Side-chain swaps in an antibody against a cupin protein

The target was a bacterial cupin type-2 domain-containing protein.

Target sequence: MTQNLFELPELPLDEELTTVLAGNGTVRVERIVSTGQTSGWYDQEEAEFVALLQGEAELAWSDGGVTRLQEGDTLTIPPHRRHQVSFTSVRPPCVWLCVFWRQGQSDKGATPDD

Starting antibody Fv, numbered sequentially along each chain: VH: QVQLQESGPGLVKPSETLSLTCTVSGFEVGRYEWHWVRQAPGKGLEWLGVIDHKGNTYYNTPFTSRLTISVDTSKNQFSLKLSSVTAADTAVYYCARQERNYLDHWGQGTLVTVSS VL: EIVLTQSPDFQSVTPKEKVTITCRASQSVLSRLHWYQQKPDQSPKLLIKHAAFPESGIPSRFSGSGSGTDFTLTINSLEAEDAATYYCQQSRNRSWTFGQGTKLEIK

Predicted starting complex, target first:
């Protein structure tokens, strides 16, 4: 059975829509649709591969940096790197493909890069 | 280390306002989303509401007229006020942090008894 | 309001037993269904997020499955320390709800 990531529900959305597409308990693949929503800050245990398939967005980092994303841009966020989705476009809506996986970490007091 | 700690009076008289504070360490309270959840003695968990990173609040329907959740960034705290309490509001009250769409950090809980 | 109904309400269990707890939603919550463990006199602790993804540090005997309206928490080879009350919680929208709880006790 095939799914089309660009087949969207009725817009605009009241909240960001997240759909789990695949996974096996250690890896999770999500489509995320945003229509101007921003997020609180994340401090997640998983590493995350992000692909912005449509729209424009920004990520803010805890050190004050900002990464602007355009359609087709990708990046990988290490575990515990604190970040926020600080902007998402409305026209066109943002369509994200995100892959999360748990990555080994040091047990000896190391702090994730942020 | 991340810590959430509830504080406030353990005894409140009927018709008065229950007021609790959650003190947060390890996170800036203004950056995250924060919940209150309660548990009446011998009963299950009941979601009360949330304050998001923009200061917007969303309350469980039965509490919309009585519940206020607020943030004090200068003290790194967020608070619960529940007005016009009755004995049915006797419960252990928990504060909790939202990560994504679940609650990954919880306070230890504080019992509030509503009694004359 | 999305109602979560757990089954069973209570189960007396033996160590090493496989235990299955179910959570049924009154309408689809997609995969926004999470499981918490609450031991006596303790705060709830996140076990499983997004229906099937264990939180860090959770023993491998705990697993979750399901999507939409029907969800399952499984404990393979129960240990005595697993005696607790288990709750499902949905976050499909801003109006969150918990299931009524499932209490497991050791025989």
């Amino acid at each position: 059975m095939t799914q089309n990531l660009f087949e969207l529900p009725e817009l605009p959305l009241d909240e960001e829509l997240t759909t789990v597409l695949a996974g096996n308990g250690t890896v999770r693949v999500e489509r995320i649709v945003s229509t101007g929503q921003t997020s609180g800050w994340y401090d997640q245990e998983e590493a995350e591969f992000v692909a912005l398939l449509q729209g424009e967005a920004e990520l803010a980092w805890s050190d004050g940096g900002v990464t602007r994303l355009q359609e087709g841009d990708t990046l990988t966020i290490p575990p515990h790197r604190r970040h926020q989705v600080s902007f998402t476009s409305v026209r066109p809506p943002c369509v994200w493909l995100c892959v999360f996986w748990r990555q080994g970490q040091s047990d000896k007091g190391a702090t994730p890069d942020d | 280390q991340v810590q959430l700690q509830e504080s406030g009076p353990g005894l409140v008289k009927p018709s008065e306002t229950l007021s609790l504070t959650c003190t947060v360490s390890g996170f800036e309270v203004g950056r995250y989303e924060w919940h209150w959840v309660r548990q009446a003695p011998g009963k299950g968990l009941e979601w009360l509401g949330v304050i998001d990173h923009k200061g917007n609040t969303y309350y469980n329907t039965p509490f919309t007229s009585r519940l206020t959740i607020s943030v004090d960034t200068s003290k790194n705290q967020f608070s619960l006020k529940l007005s016009s309490v009755t004995a049915a509001d006797t419960a252990v009250y928990y504060c909790a942090r939202q990560e994504r769409n679940y609650l990954d950090h919880w306070g230890q809980g504080t019992l509030v008894t509503v009694s004359s | 309001e999305i109602v979560l109904t757990q089954s069973p309400d209570f189960q007396s269990v033996t160590p090493k037993e496989k235990v299955t707890i179910t959570c049924r939603a009154s309408q689809s919550v997609l995969s926004r269904l999470h499981w918490y463990q609450q031991k006596p006199d303790q705060s709830p602790k996140l076990l499983i997020k997004h229906a099937a993804f264990p939180e860090s540090g959770i023993p491998s005997r705990f697993s979750g499955s399901g999507s939409g309206t029907d969800f399952t928490l499984t404990i393979n080879s129960l240990e005595a320390e697993d005696a607790a009350t288990y709750y499902c919680q949905q976050s499909r929208n801003r109006s969150w709800t918990f299931g009524q709880g499932t209490k497991l006790e050791i025989k």

Every structure and binding effect described here was predicted by computation, not measured.

The first design put asparagine in place of light Lys49, which formed salt bridges with target Glu45 and Glu46, and threonine in place of light Phe53, which rested on target Gly23, Gly25, Val27 and Arg28. Their predicted effect was to reduce binding sharply from the start. No reliable pose emerged, though losing both charge pairing and aromatic packing was a plausible cause.

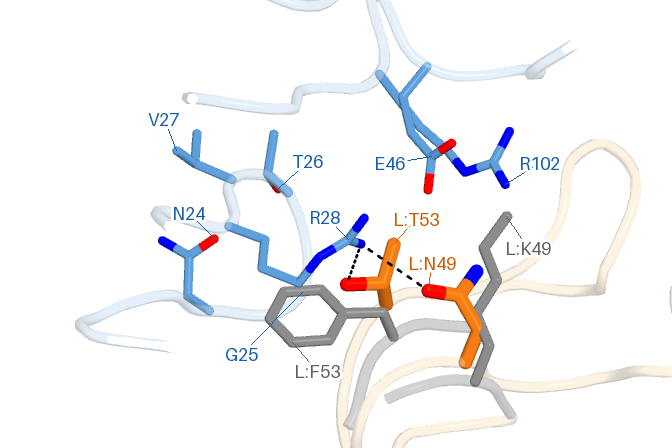
Threonine in place of light Phe53 and asparagine in place of light Lys49, with old side chains gray, new ones orange, and target residues, including Arg28 and Glu46, blue. Dashes in these pictures mark polar contacts in a single prediction; only those that persist from model to model count as bonds in the text.

Next came leucine in place of heavy Arg31, which lay against target Trp41, and valine in place of heavy Arg100, which touched target Tyr42 and Phe100, hydrogen-bonded to Gln44 and paired with Glu48. These swaps pushed predicted binding far downward. The complex could not be modelled confidently, but valine presumably lacked the reach and charge to serve target Glu48.

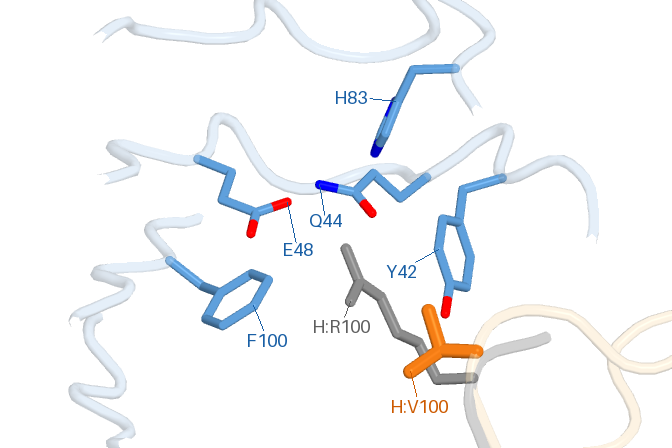
Valine in place of heavy Arg100, near target Tyr42, Gln44 and Glu48.

Another design tried valine in place of light Phe53, on the target's Gly25 loop, and aspartate in place of light Glu55, near the similarly charged target Glu45. The pair greatly weakened the computed association. The new contacts were uncertain; the swaps removed a broad ring and probably left the repulsion unrelieved.

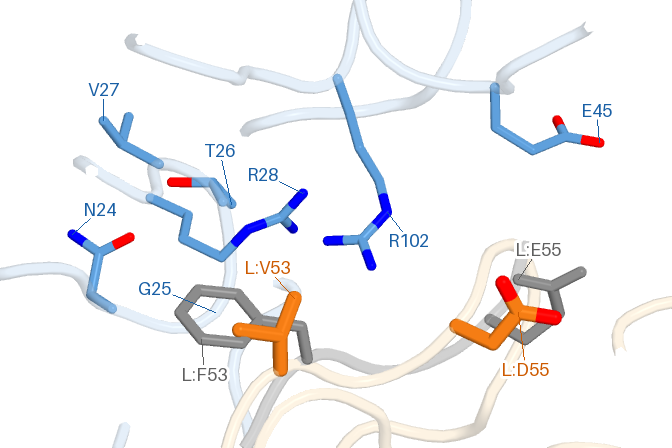
Valine in place of light Phe53 and aspartate in place of light Glu55, near target Arg28 and Glu45.

Glutamine then went in place of both heavy His53, which hydrogen-bonded to target Thr38, Ser39 and Gly40, and heavy Arg100, the partner of target Glu48. This variant was expected to bind far less avidly than the running best. It found no dependable pose, perhaps because neutral glutamine could offer hydrogen bonds but no salt bridge.

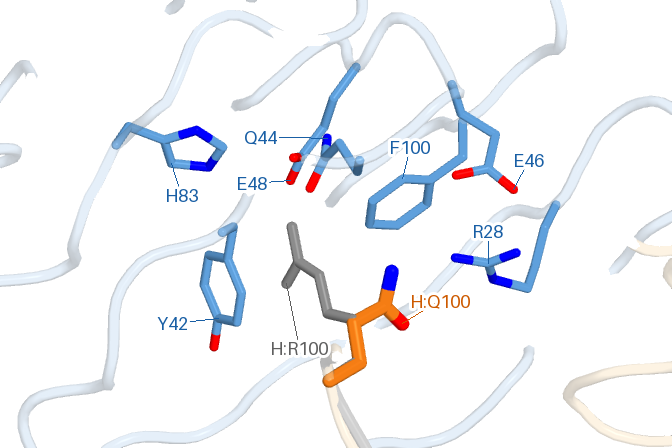
Glutamine in place of heavy Arg100, laid onto the earlier design's pose beside target Tyr42 and Glu48.

The next swaps were glycine in place of heavy Arg31, which met target Trp41 through packing and a backbone hydrogen bond, and histidine in place of heavy Asn101, which had no steady contact. Their predicted effect was to improve binding, and both entered the running best. Glycine kept the backbone bond, histidine grazed target Glu16 and Thr18, and heavy Tyr32 gained a hydrogen bond to target Arg82, while heavy Phe27 left target Asp43. Glycine's flexibility may have helped its loop settle, though neither swap was tested alone.

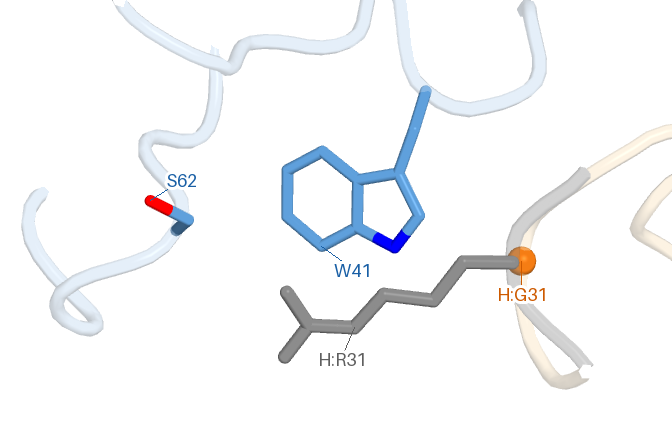
Glycine in place of heavy Arg31, beside target Trp41.

Isoleucine in place of heavy Gly31, the backbone partner of target Trp41, came with lysine in place of light Arg32, which hydrogen-bonded to target Glu16 and Thr18. Together they drove modelled binding steeply downward. Isoleucine kept the backbone bond and leaned on target Trp41, but heavy Tyr32 lost its bond to target Arg82, and lysine merely rested against target Thr18. The lost hydrogen bonds probably outweighed the added contacts.

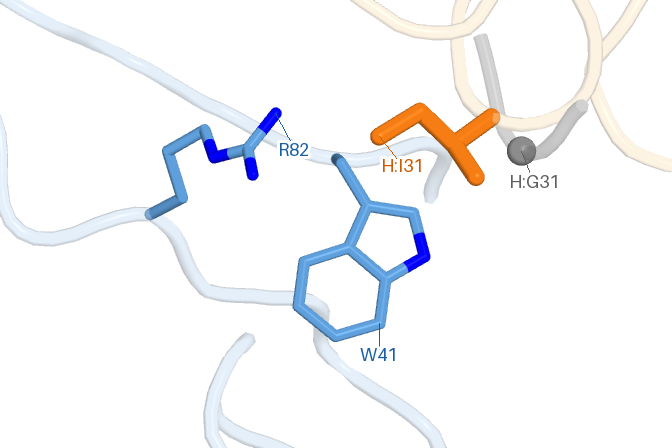
Isoleucine in place of heavy Gly31, near target Trp41 and Arg82.

The following design had asparagine in place of heavy Gly31, beside target Trp41, and leucine in place of heavy Arg100, which reached target Tyr42, Gln44 and Glu48. Relative to the running best, the predicted association weakened severely. No trustworthy pose resulted. As with valine, a purely hydrophobic side chain seemed unsuited to a partly acidic site.

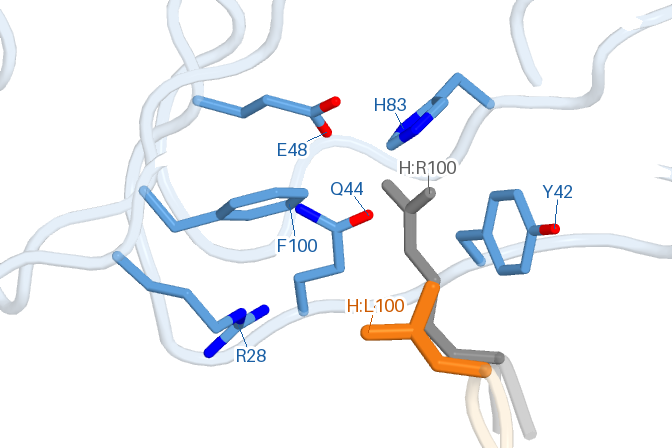
Leucine in place of heavy Arg100, near target Tyr42, Glu48 and Phe100.

Glutamate in place of heavy Asp104, which had no lasting contact, accompanied arginine in place of light Pro54, which touched target Gly25 and bonded through its backbone to target Arg102. This variant was expected to bind more avidly and became the running best. Light Arg54 gained a backbone hydrogen bond with target Gly25, plausibly using the amide hydrogen that proline lacks. Heavy Arg97 formed a salt bridge with target Asp43, which heavy Phe27 touched again. These gains apparently outweighed placing the new glutamate near target Glu45 and the new arginine near target Arg102.

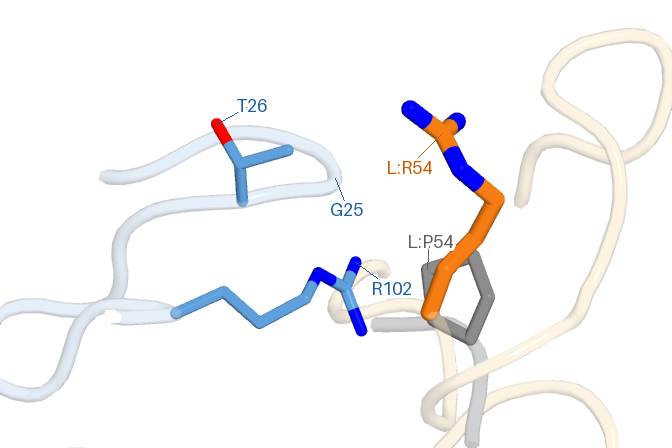
Arginine in place of light Pro54, near target Gly25 and Arg102.

Then came isoleucine in place of heavy Phe27, which lay against target Asp43 and Arg82, and asparagine in place of heavy Glu104, near target Glu45. Their computed effect was to reduce binding. Neither new residue held a steady contact, and the bridge from heavy Arg97 to target Asp43 disappeared. Either the lost ring packing or the lost bridge could have been responsible.

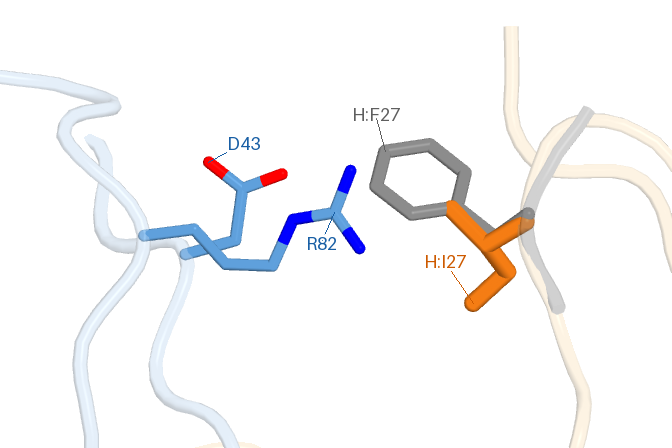
Isoleucine in place of heavy Phe27, near target Asp43 and Arg82.

Alanine in place of heavy Gly31, bonded to target Trp41, was paired with glycine in place of heavy Glu104, near target Glu45. The swaps pushed predicted binding downward. Alanine added packing against target Trp41, but heavy Phe27 and Arg97 both let go of target Asp43, suggesting that the glutamate had supported the interface indirectly.

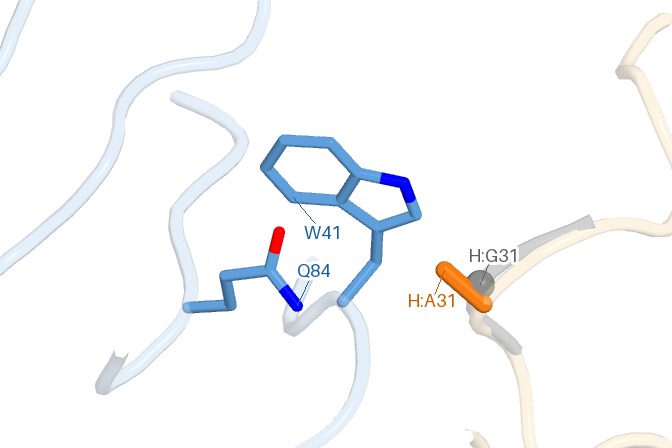
Alanine in place of heavy Gly31, near target Trp41 and Gln84.

Another design put tyrosine in place of light Phe53, by then against target Thr26, Val27, Arg28, Glu46 and Trp101, and isoleucine in place of light Ser56, which hydrogen-bonded to target Glu45 and Gln105. This weakened the modelled association. Tyrosine bonded to the backbone of target Thr26 and traded Trp101 for Arg102, while isoleucine touched serine's former partners, with a backbone bond to target Glu45. These contacts did not clearly explain the decline.

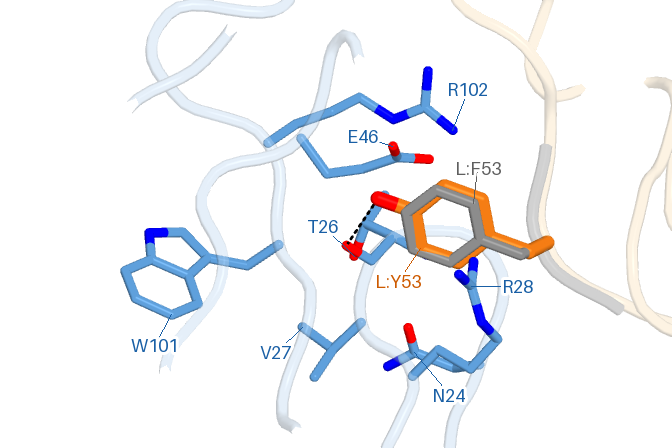
Tyrosine in place of light Phe53, near target Thr26, Arg28 and Glu46.

Tryptophan in place of light Phe53, on that same patch, came with tyrosine in place of heavy Glu104, near target Glu45. The variant was expected to bind less avidly than the running best. Tryptophan spread more widely and hydrogen-bonded to target Glu46, but tyrosine found no stable partner. The loss of salt bridges from heavy Arg97 to target Asp43 and heavy Glu28 to target Arg82 may have mattered more.

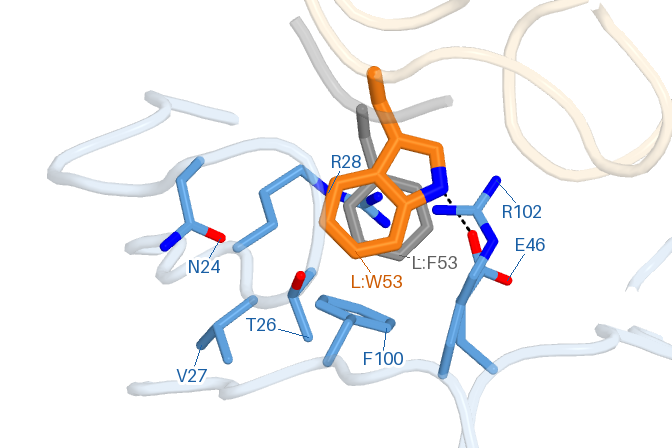
Tryptophan in place of light Phe53, near target Arg28, Glu46 and Arg102.

Next were tyrosine in place of light Arg32, bonded to target Glu16 and Thr18, and glutamate in place of light Arg54, which contacted target Gly25 and Arg102. Their predicted effect was to improve binding, and both joined the running best. Tyrosine lay against target Thr18 and hydrogen-bonded to its backbone. Glutamate kept the bond to target Gly25 and turned the repulsion with target Arg102 into a salt bridge. Either change could have helped.

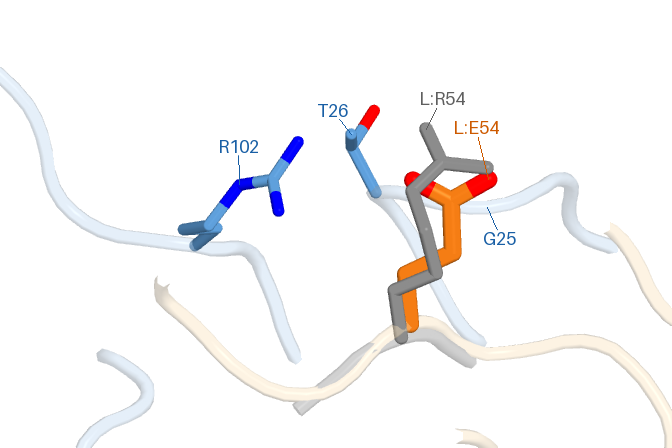
Glutamate in place of light Arg54, near target Gly25 and Arg102.

Asparagine then went in place of light Tyr32, on target Thr18, and leucine in place of light Glu54, the partner of target Arg102. Computed binding moved essentially nowhere, and the running best stood. The backbone bonds to target Thr18 and Gly25 survived, and light Arg94 gained one to target Glu15. The lost ring packing and salt bridge thus seemed dispensable or compensated.

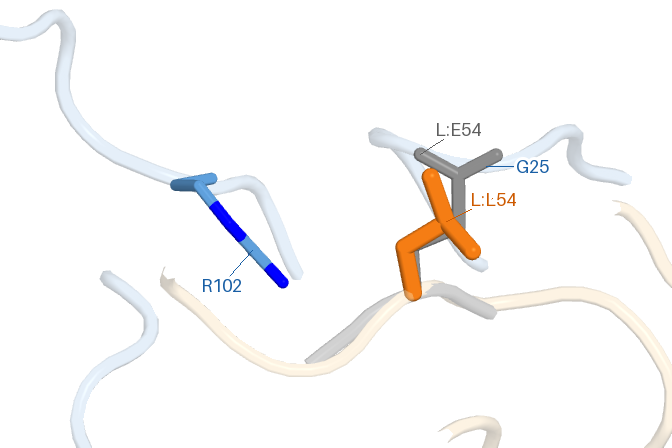
Leucine in place of light Glu54, near target Gly25 and Arg102.

Tyrosine in place of heavy Glu99, which lay along target Tyr42 to Gln44 and bonded to the Asp43 backbone, accompanied histidine in place of heavy Arg100, paired with target Glu48. The swaps greatly weakened the predicted association. No convincing pose remained. Shorter, mostly neutral histidine probably could not stand in for arginine, though tyrosine's bulk may also have interfered.

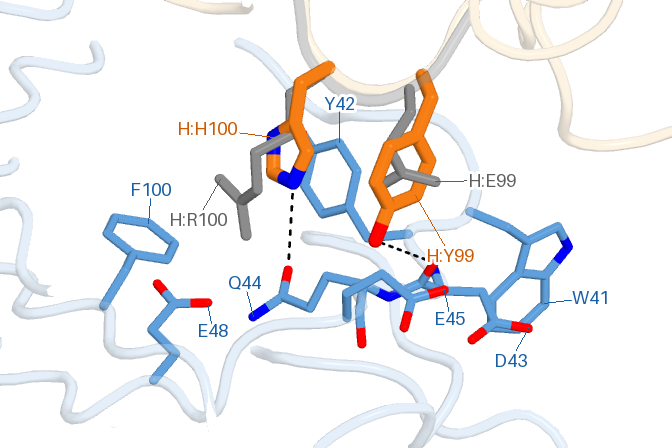
Tyrosine in place of heavy Glu99 and histidine in place of heavy Arg100, near target Tyr42, Asp43 and Glu48.

The best design overall carried heavy Gly31, His101 and Glu104 with light Tyr32 and Glu54, and was predicted to bind far better than the start.

Its sequence: VH: QVQLQESGPGLVKPSETLSLTCTVSGFEVGGYEWHWVRQAPGKGLEWLGVIDHKGNTYYNTPFTSRLTISVDTSKNQFSLKLSSVTAADTAVYYCARQERHYLEHWGQGTLVTVSS VL: EIVLTQSPDFQSVTPKEKVTITCRASQSVLSYLHWYQQKPDQSPKLLIKHAAFEESGIPSRFSGSGSGTDFTLTINSLEAEDAATYYCQQSRNRSWTFGQGTKLEIK

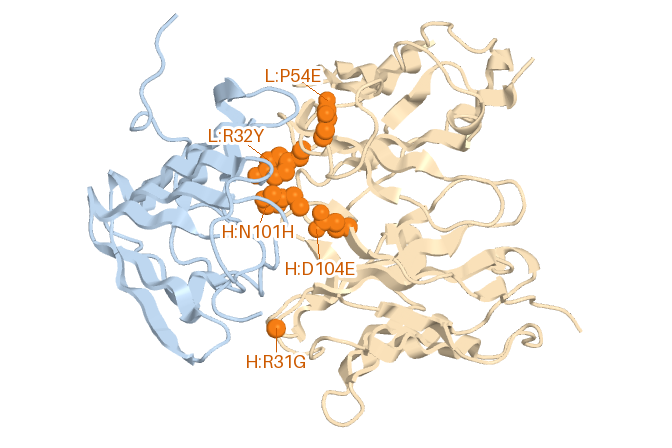
The whole final complex, with the target pale blue, the antibody pale orange and side chains that differ from the start as orange spheres.

Because the swaps came in pairs, preferences at single positions remained inferences. On the heavy chain, the predictions favored Arg100, long enough to pack against target Tyr42 and Phe100 and charged to meet Glu48, with heavy Glu99 and His53 retained along the target's Thr38 to Gln44 loop. They also favored tiny heavy Gly31 beside target Trp41, aromatic heavy Phe27 against target Asp43 and Arg82, and heavy Glu104, the only residue tried there that accompanied the bridge from heavy Arg97 to target Asp43.

On the light chain, they favored positive Lys49 near target Glu46, phenylalanine at 53, a residue at 54 whose backbone could bond to target Gly25, and a neutral hydrogen-bonding side chain at 32 for target Thr18. They argued against replacing heavy Arg100, enlarging heavy Gly31, shrinking or enlarging light Phe53, keeping light Pro54, and gaining packing at the expense of established polar contacts.